Designing a minibinder against FliH from Pandoraea apista

This site on the flagellar assembly protein FliH is mostly helical and rich in leucine, isoleucine, valine and alanine, with some polar side chains among them. Such a surface offers few directional bonds, so the chemical problem is to match its shape while accommodating the polar groups. All structures and binding outcomes here come from prediction, and none has been measured.

Target sequence: DVYKRQGYAAGHAEGYAAGQAAGKQEVDARAAQLADIAHGFGTAVNAIDREVSEPLLGLALDIARQALRQTLTIHPETLLPIVRELLSNDPLTGSPRLLLNPEDVALVETHVGAELRTAGWTVRADPTIERGGCKAEAASGEVDATVATRWQRVMAALGKDLPW

Starting binder sequence: MNLFKAALKLVLDIVLEILQEMGVFPFDEETEEEFEEVLEEAEERDDDPEDEEEKAELFKEVAEMVLEFIRRYFRRAAR

Predicted starting complex, target first:
Amino acid sequence: DVYKRQGYAAGHAEGYAAGQAAGKQEVDARAAQLADIAHGFGTAVNAIDREVSEPLLGLALDIARQALRQTLTIHPETLLPIVRELLSNDPLTGSPRLLLNPEDVALVETHVGAELRTAGWTVRADPTIERGGCKAEAASGEVDATVATRWQRVMAALGKDLPW
Amino acid sequence: MNLFKAALKLVLDIVLEILQEMGVFPFDEETEEEFEEVLEEAEERDDDPEDEEEKAELFKEVAEMVLEFIRRYFRRAAR
Repeated sequence: DVYKRQGYAAGHAEGYAAGQAAGKQEVDARAAQLADIAHGFGTAVNAIDREVSEPLLGLALDIARQALRQTLTIHPETLLPIVRELLSNDPLTGSPRLLLNPEDVALVETHVGAELRTAGWTVRADPTIERGGCKAEAASGEVDATVATRWQRVMAALGKDLPW
Repeated sequence: MNLFKAALKLVLDIVLEILQEMGVFPFDEETEEEFEEVLEEAEERDDDPEDEEEKAELFKEVAEMVLEFIRRYFRRAAR
């Protein structure tokens, strides 16, 4: 618990009546003591959580971003479930194209190529797309599943705007 | 309250959720078991940091443990 050390604060058992006397100081001290006790295991964390949780959230976001950047470079196969999800959930019609980094084309063709062709999709290399992401385009519309866009969506869901 | 365990759990939960939402780190039974083991080990600590420097060292250790957890997962998955 992070607790201010300037002595004490808070309230009294008969509590609400002691507005200005020495009884108010004793009530404040006792309420602070009770608050400390009530903040025991599991529940006291709320007040110190604010001072602690903000730095920890920042740390978690930085770690996640760094881990993702490393993972997408080392494990390019992480793209494959994303491509399969697009095929499963996507109502795109009108000659759908999957755009992905040139270095990811062979991987996707090898592992998902048959599924793509059965669904009428073609694959295009696009060097502006970072490895590990993709875009889908068709006459009916488009879907942006690039890494930066997915990161922004997750950050927005957390109420954050940390850039990729 | 064990601050080390609480911080470790919070950071690891967030990191794993983010990785999972990004489609990179599917959560499986082995990963869940390792997560619980890490928290059980953290429970044995009796750290009581009293100033900002001690808290910073604690959080640095949390970061290192989370990064190592992630590295072990990807080494295992690469097999």

The 79-residue binder meets FliH mainly through helices 1 and 3. Each mutant is made from, and compared with, the baseline, meaning the best design so far.

Mutant 1. L19E changes a helix 1 leucine that rests on target Leu68, and I70F a helix 3 isoleucine that grazes target Ala67. Predicted binding is much weaker, and neither is kept. The binder shifts, with Glu19 only brushing target Ala67, Leu68 and Thr71, and Phe70 lying against target Ile63. A charge beside nonpolar residues is a likely cost, though the larger ring may share the blame.

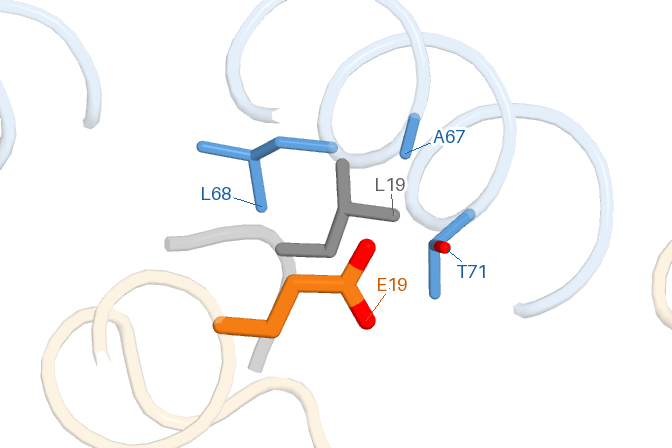
L19E, with the old side chain in gray, the new one in orange and target Ala67, Leu68 and Thr71 in blue. Throughout, dashed lines are the polar contacts of just the one model drawn; the discussion ignores those that don't recur across predictions.

Mutant 2. L10F and E21Y both fall in helix 1, where Leu10 contacts target Leu56 and Glu21 just reaches target Val154. This mutant is expected to be a stronger binder and becomes the baseline. Phe10 sits among target Ala44, Val45, Ile48, Ser53, Leu56 and Leu57, while Tyr21 meets target Gln33, Leu34, Ile37 and Val154. Binder Glu32 also gains a salt bridge to target Lys4. Broader nonpolar coverage probably helps, but neither replacement can be credited alone.

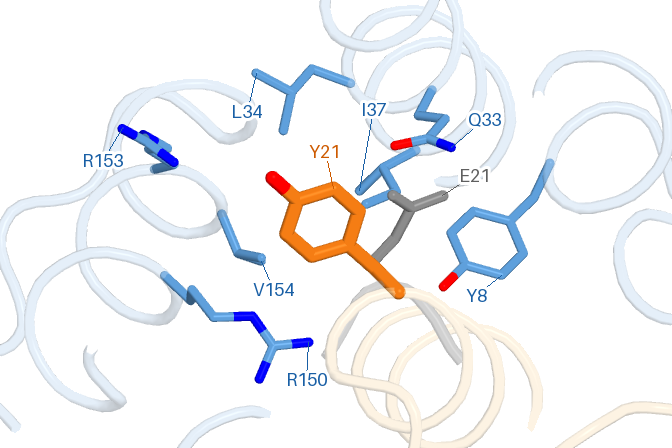
E21Y with target residues including Gln33, Leu34, Ile37 and Val154.

Mutant 3. A6K replaces a helix 1 alanine that touches target Ile48. Predicted binding is essentially unchanged, so alanine stays. The lysine still contacts that isoleucine, perhaps through its hydrocarbon stem with the charge left in water. The salt bridge from binder Glu32 disappears at no evident cost.

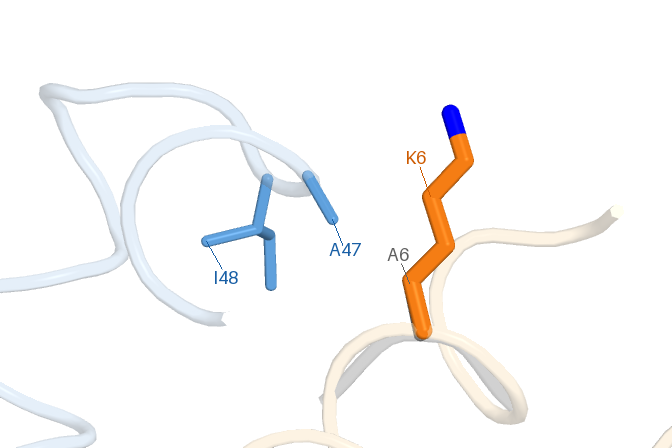
A6K with target Ala47 and Ile48.

Mutant 4. I18R alters a helix 1 residue set against target Ala64 and Val154, and G23N a loop glycine that skims target Tyr8 and Thr78. The result is expected to be a far weaker binder and is dropped. It cannot be placed reliably on FliH, so its contacts are unknown. Arginine plausibly fits badly in this nonpolar spot, and the loop may also need glycine's flexibility.

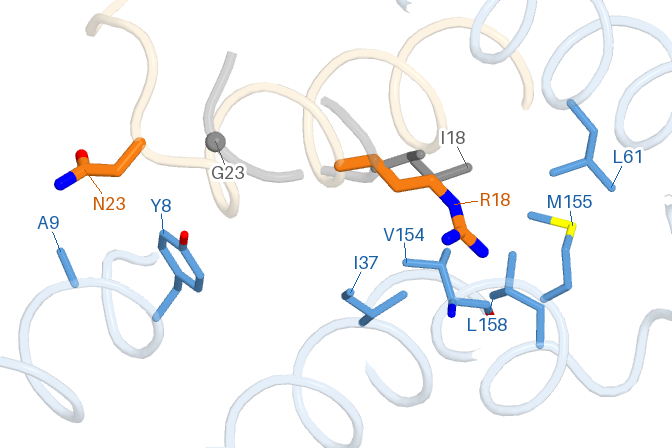
I18R and G23N laid onto the baseline's pose, with target residues including Tyr8, Leu61 and Val154.

Mutant 5. F74Q exchanges a helix 3 phenylalanine that lies on target Thr71 and His75. Predicted binding is stronger, and the replacement joins the baseline. Binder Gln74 hydrogen bonds to target Thr71, contacts target Ile74 and makes a backbone hydrogen bond with target His75. Binder Val24 and Ala77 also pick up target Leu72 and His75, respectively. An amide seems to suit this more polar patch because it offers hydrogen bonds that a phenyl ring cannot.

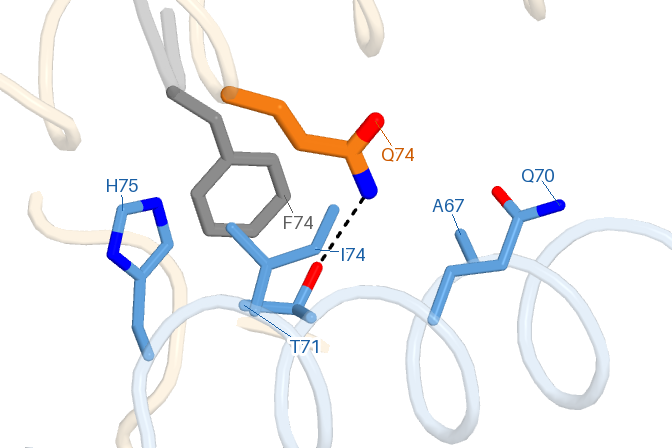
F74Q with target Ala67, Gln70, Thr71, Ile74 and His75.

Mutant 6. M1N changes the binder's first residue, which has no lasting contact, and A63S a helix 3 alanine next to target Leu59. The pair leaves predicted binding about level and is not adopted. Asn1 stays free, and Ser63 keeps the leucine contact, probably because it is nearly as small as alanine.

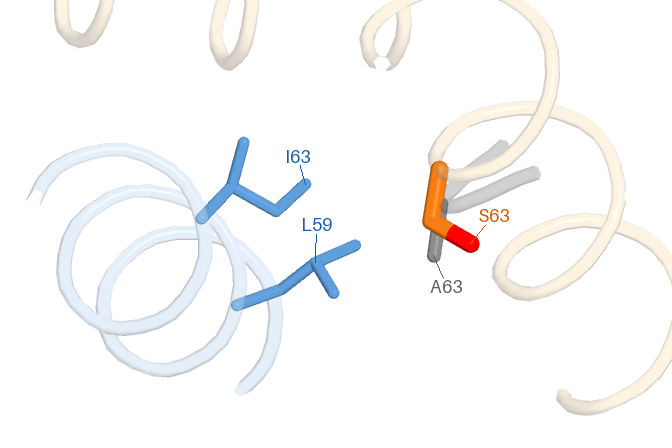
A63S with target Leu59 and Ile63.

Mutant 7. E50R reverses the charge of a binder loop residue with no regular partner on FliH. Predicted binding holds steady, and the baseline stands. The arginine finds no partner either, which likely explains the indifference.

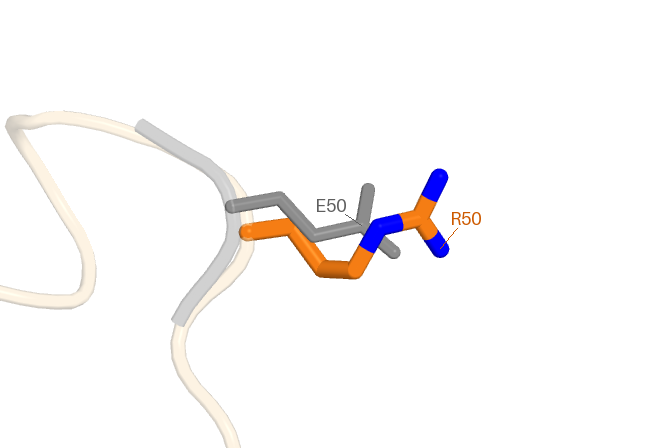
E50R, with no target residue near enough to draw.

Mutant 8. M22D replaces a helix 1 methionine that contacts target Leu68, Arg150 and Trp151, with a backbone hydrogen bond to that arginine. Alongside it, V24Q replaces a loop valine nestled against target Leu68, Thr71, Leu72 and Thr78. A much weaker binder is expected, and both are discarded. The binder adopts a different pose, leaving Gln24 without a stable partner and Asp22 near the like charges of target Glu26 and Glu85. Losing nonpolar packing at one or both positions probably undoes the original arrangement.

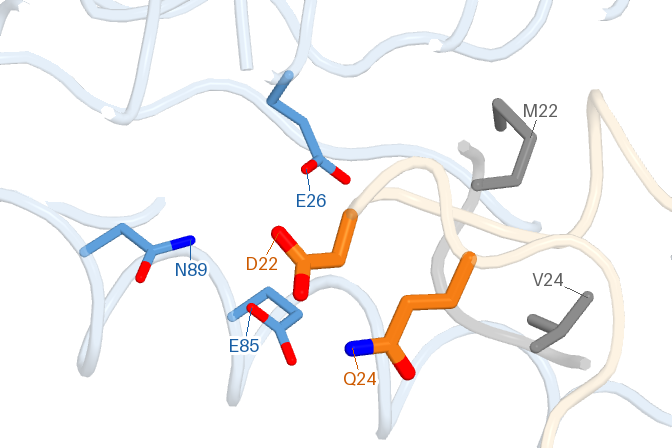
M22D and V24Q with target Glu26, Glu85 and Asn89.

Mutant 9. M1I replaces the binder's terminal methionine, which makes no persistent contact. There is little change in predicted binding, and methionine remains. Isoleucine, like asparagine earlier, does not engage FliH, suggesting that this position contributes little.

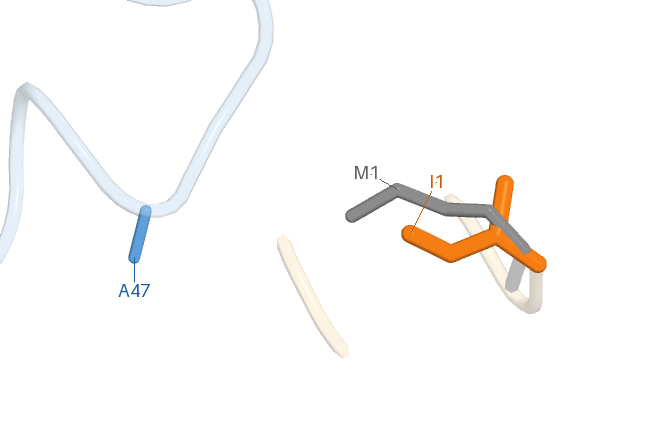
M1I with target Ala47.

Mutant 10. L3Y swaps a leucine early in helix 1 that leans on target Val52. The mutant is expected to bind about as well and is not kept. The tyrosine only brushes target Asp49 and Val52, so close packing here appears dispensable.

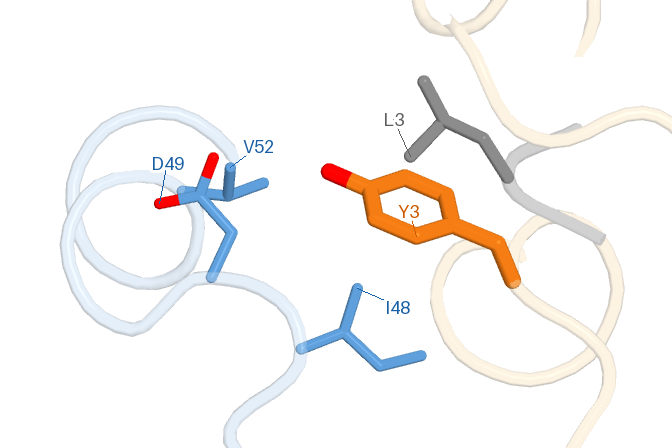
L3Y with target Ile48, Asp49 and Val52.

Mutant 11. V15I enlarges a helix 1 valine touching target Ala60, Ile63 and Ala64, while I70P replaces the helix 3 isoleucine now resting on target Ala67. Predicted binding is far weaker, so the baseline is retained. In a shifted pose, Ile15 keeps the same partners, and Pro70 meets target Thr71 and makes a backbone hydrogen bond with target His75. Proline may distort helix 3, although crowding by Ile15 cannot be excluded.

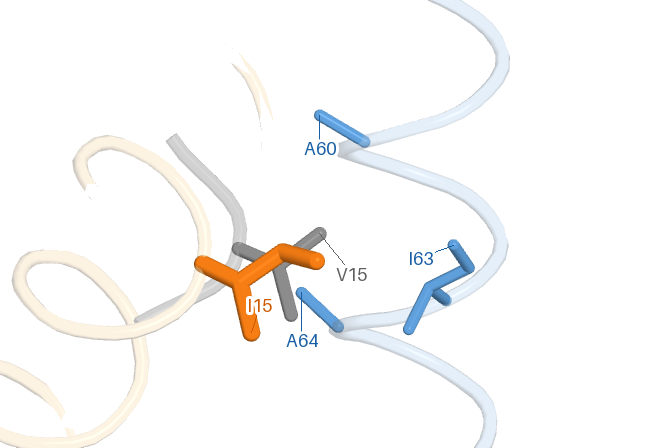
V15I with target Ala60, Ile63 and Ala64.

Mutant 12. Y21A removes the helix 1 ring that contacts target Gln33, Leu34, Ile37 and Val154. Predicted binding is about the same, and tyrosine stays. Ala21 touches target Arg30 instead. The ring thus seems unnecessary, hinting that mutant 2 benefits from Phe10, from losing Glu21, or from both.

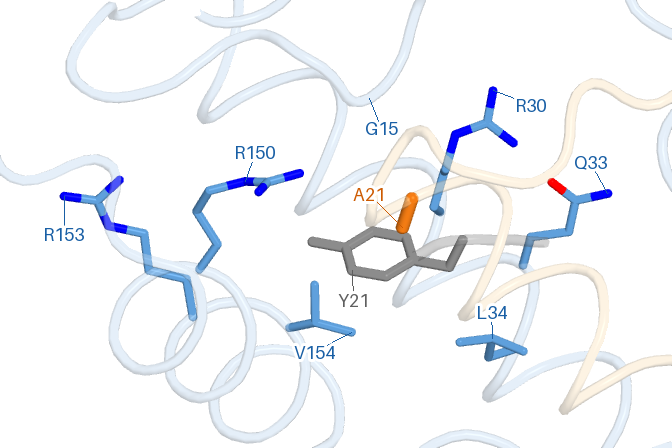
Y21A with target residues including Arg30, Gln33, Leu34 and Val154.

Mutant 13. E17Q neutralizes a helix 1 glutamate lying against target Ile37. A comparable binder is expected, and the replacement is left out. Gln17 contacts target Val2 and Tyr3 instead, and the charge at this position appears to matter little.

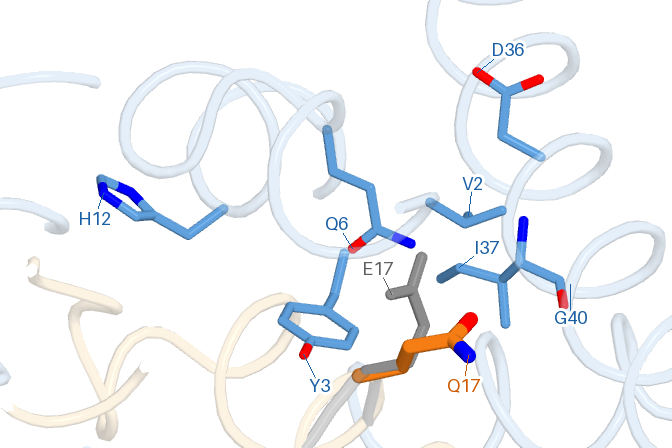
E17Q with target residues including Val2, Tyr3 and Ile37.

Mutant 14. A7E replaces a helix 1 alanine that sits on target Leu56. Predicted binding is much weaker, so alanine is retained. Glu7 lies against target Val52 and Leu56, and the binder shifts. Its Val24 loses target Leu72 and Thr78, and its Phe59 loses target Val52. The likely cause is a larger, charged group pressed onto nonpolar side chains that cannot make up for the water it sheds.

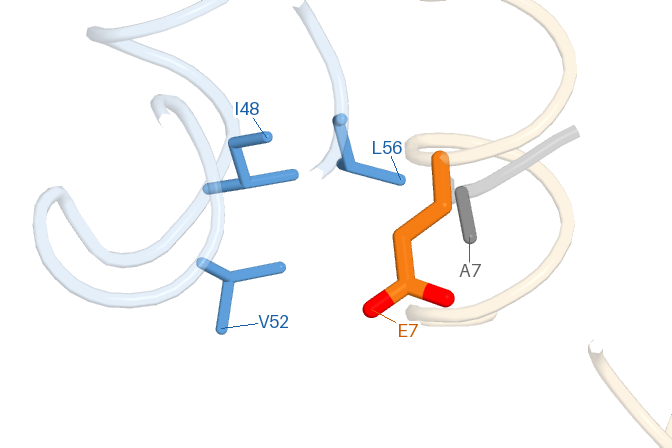
A7E with target Ile48, Val52 and Leu56.

Mutant 15. Y21V puts a small branched residue in place of the helix 1 tyrosine that meets target Gln33, Leu34, Ile37 and Val154. Predicted binding hardly moves, and the baseline stands. Val21 keeps only target Ile37, while binder Phe10 gains target Phe41. As with alanine, a smaller uncharged side chain seems sufficient.

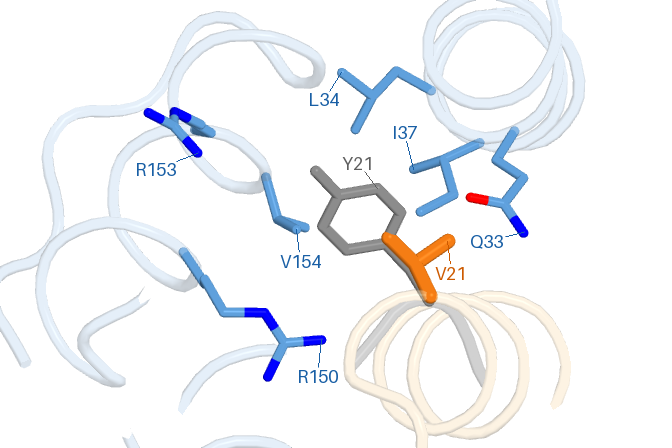
Y21V with target residues including Gln33, Leu34, Ile37 and Val154.

Mutant 16. A78V changes an alanine at the end of helix 3 that just reaches target His75. The mutant is expected to bind much as before and is not adopted. Val78 settles on the histidine while binder Ala77 loses it, so one contact may simply replace another.

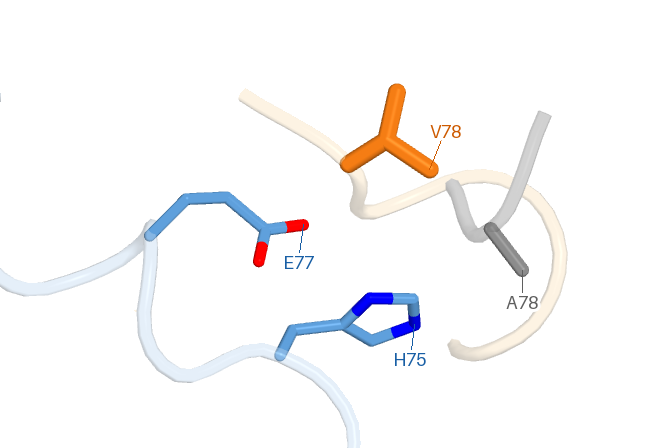
A78V with target His75 and Glu77.

The best design overall is mutant 5, which carries L10F, E21Y and F74Q. It is expected to be a stronger binder than the starting design, and its interface is modelled with confidence.

Final binder sequence: MNLFKAALKFVLDIVLEILQYMGVFPFDEETEEEFEEVLEEAEERDDDPEDEEEKAELFKEVAEMVLEFIRRYQRRAAR

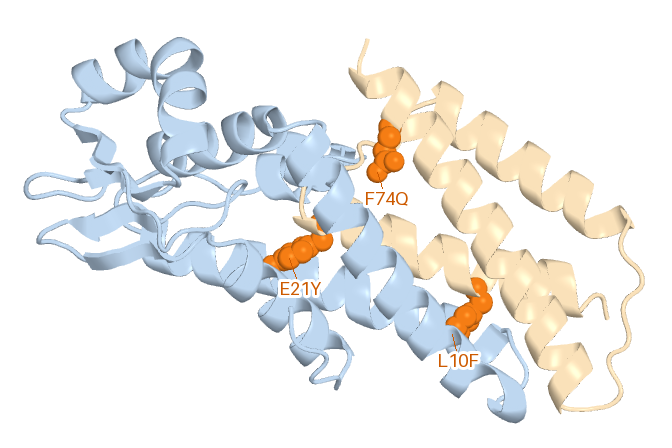
The final complex, with the target in pale blue, the binder in pale orange and the side chains changed by L10F, E21Y and F74Q as orange spheres.

The predictions favor a continuous nonpolar face on binder helix 1, running from a small Ala7 and an aromatic Phe10 through Val11, Ile14, Val15, Ile18, Leu19 and Met22 to Val24 in the following loop. This face covers target Leu56, Ala60, Ala64 and Leu68 and reaches target Trp151 and Val154. Binder helix 3 adds nonpolar contacts from Phe59, Ala63, Val66 and Ile70, and at position 74 a hydrogen-bonding glutamine is favored over phenylalanine beside target Thr71.

Binder positions 1, 3, 6, 17, 50, 63 and 78 tolerate the replacements tried, and position 21 accepts tyrosine, valine or alanine. The clearest thing to avoid is glutamate at binder position 7. On the less certain evidence of paired replacements, the predictions also disfavor charge at positions 18, 19 and 22, a polar residue at 24, and proline or phenylalanine at 70.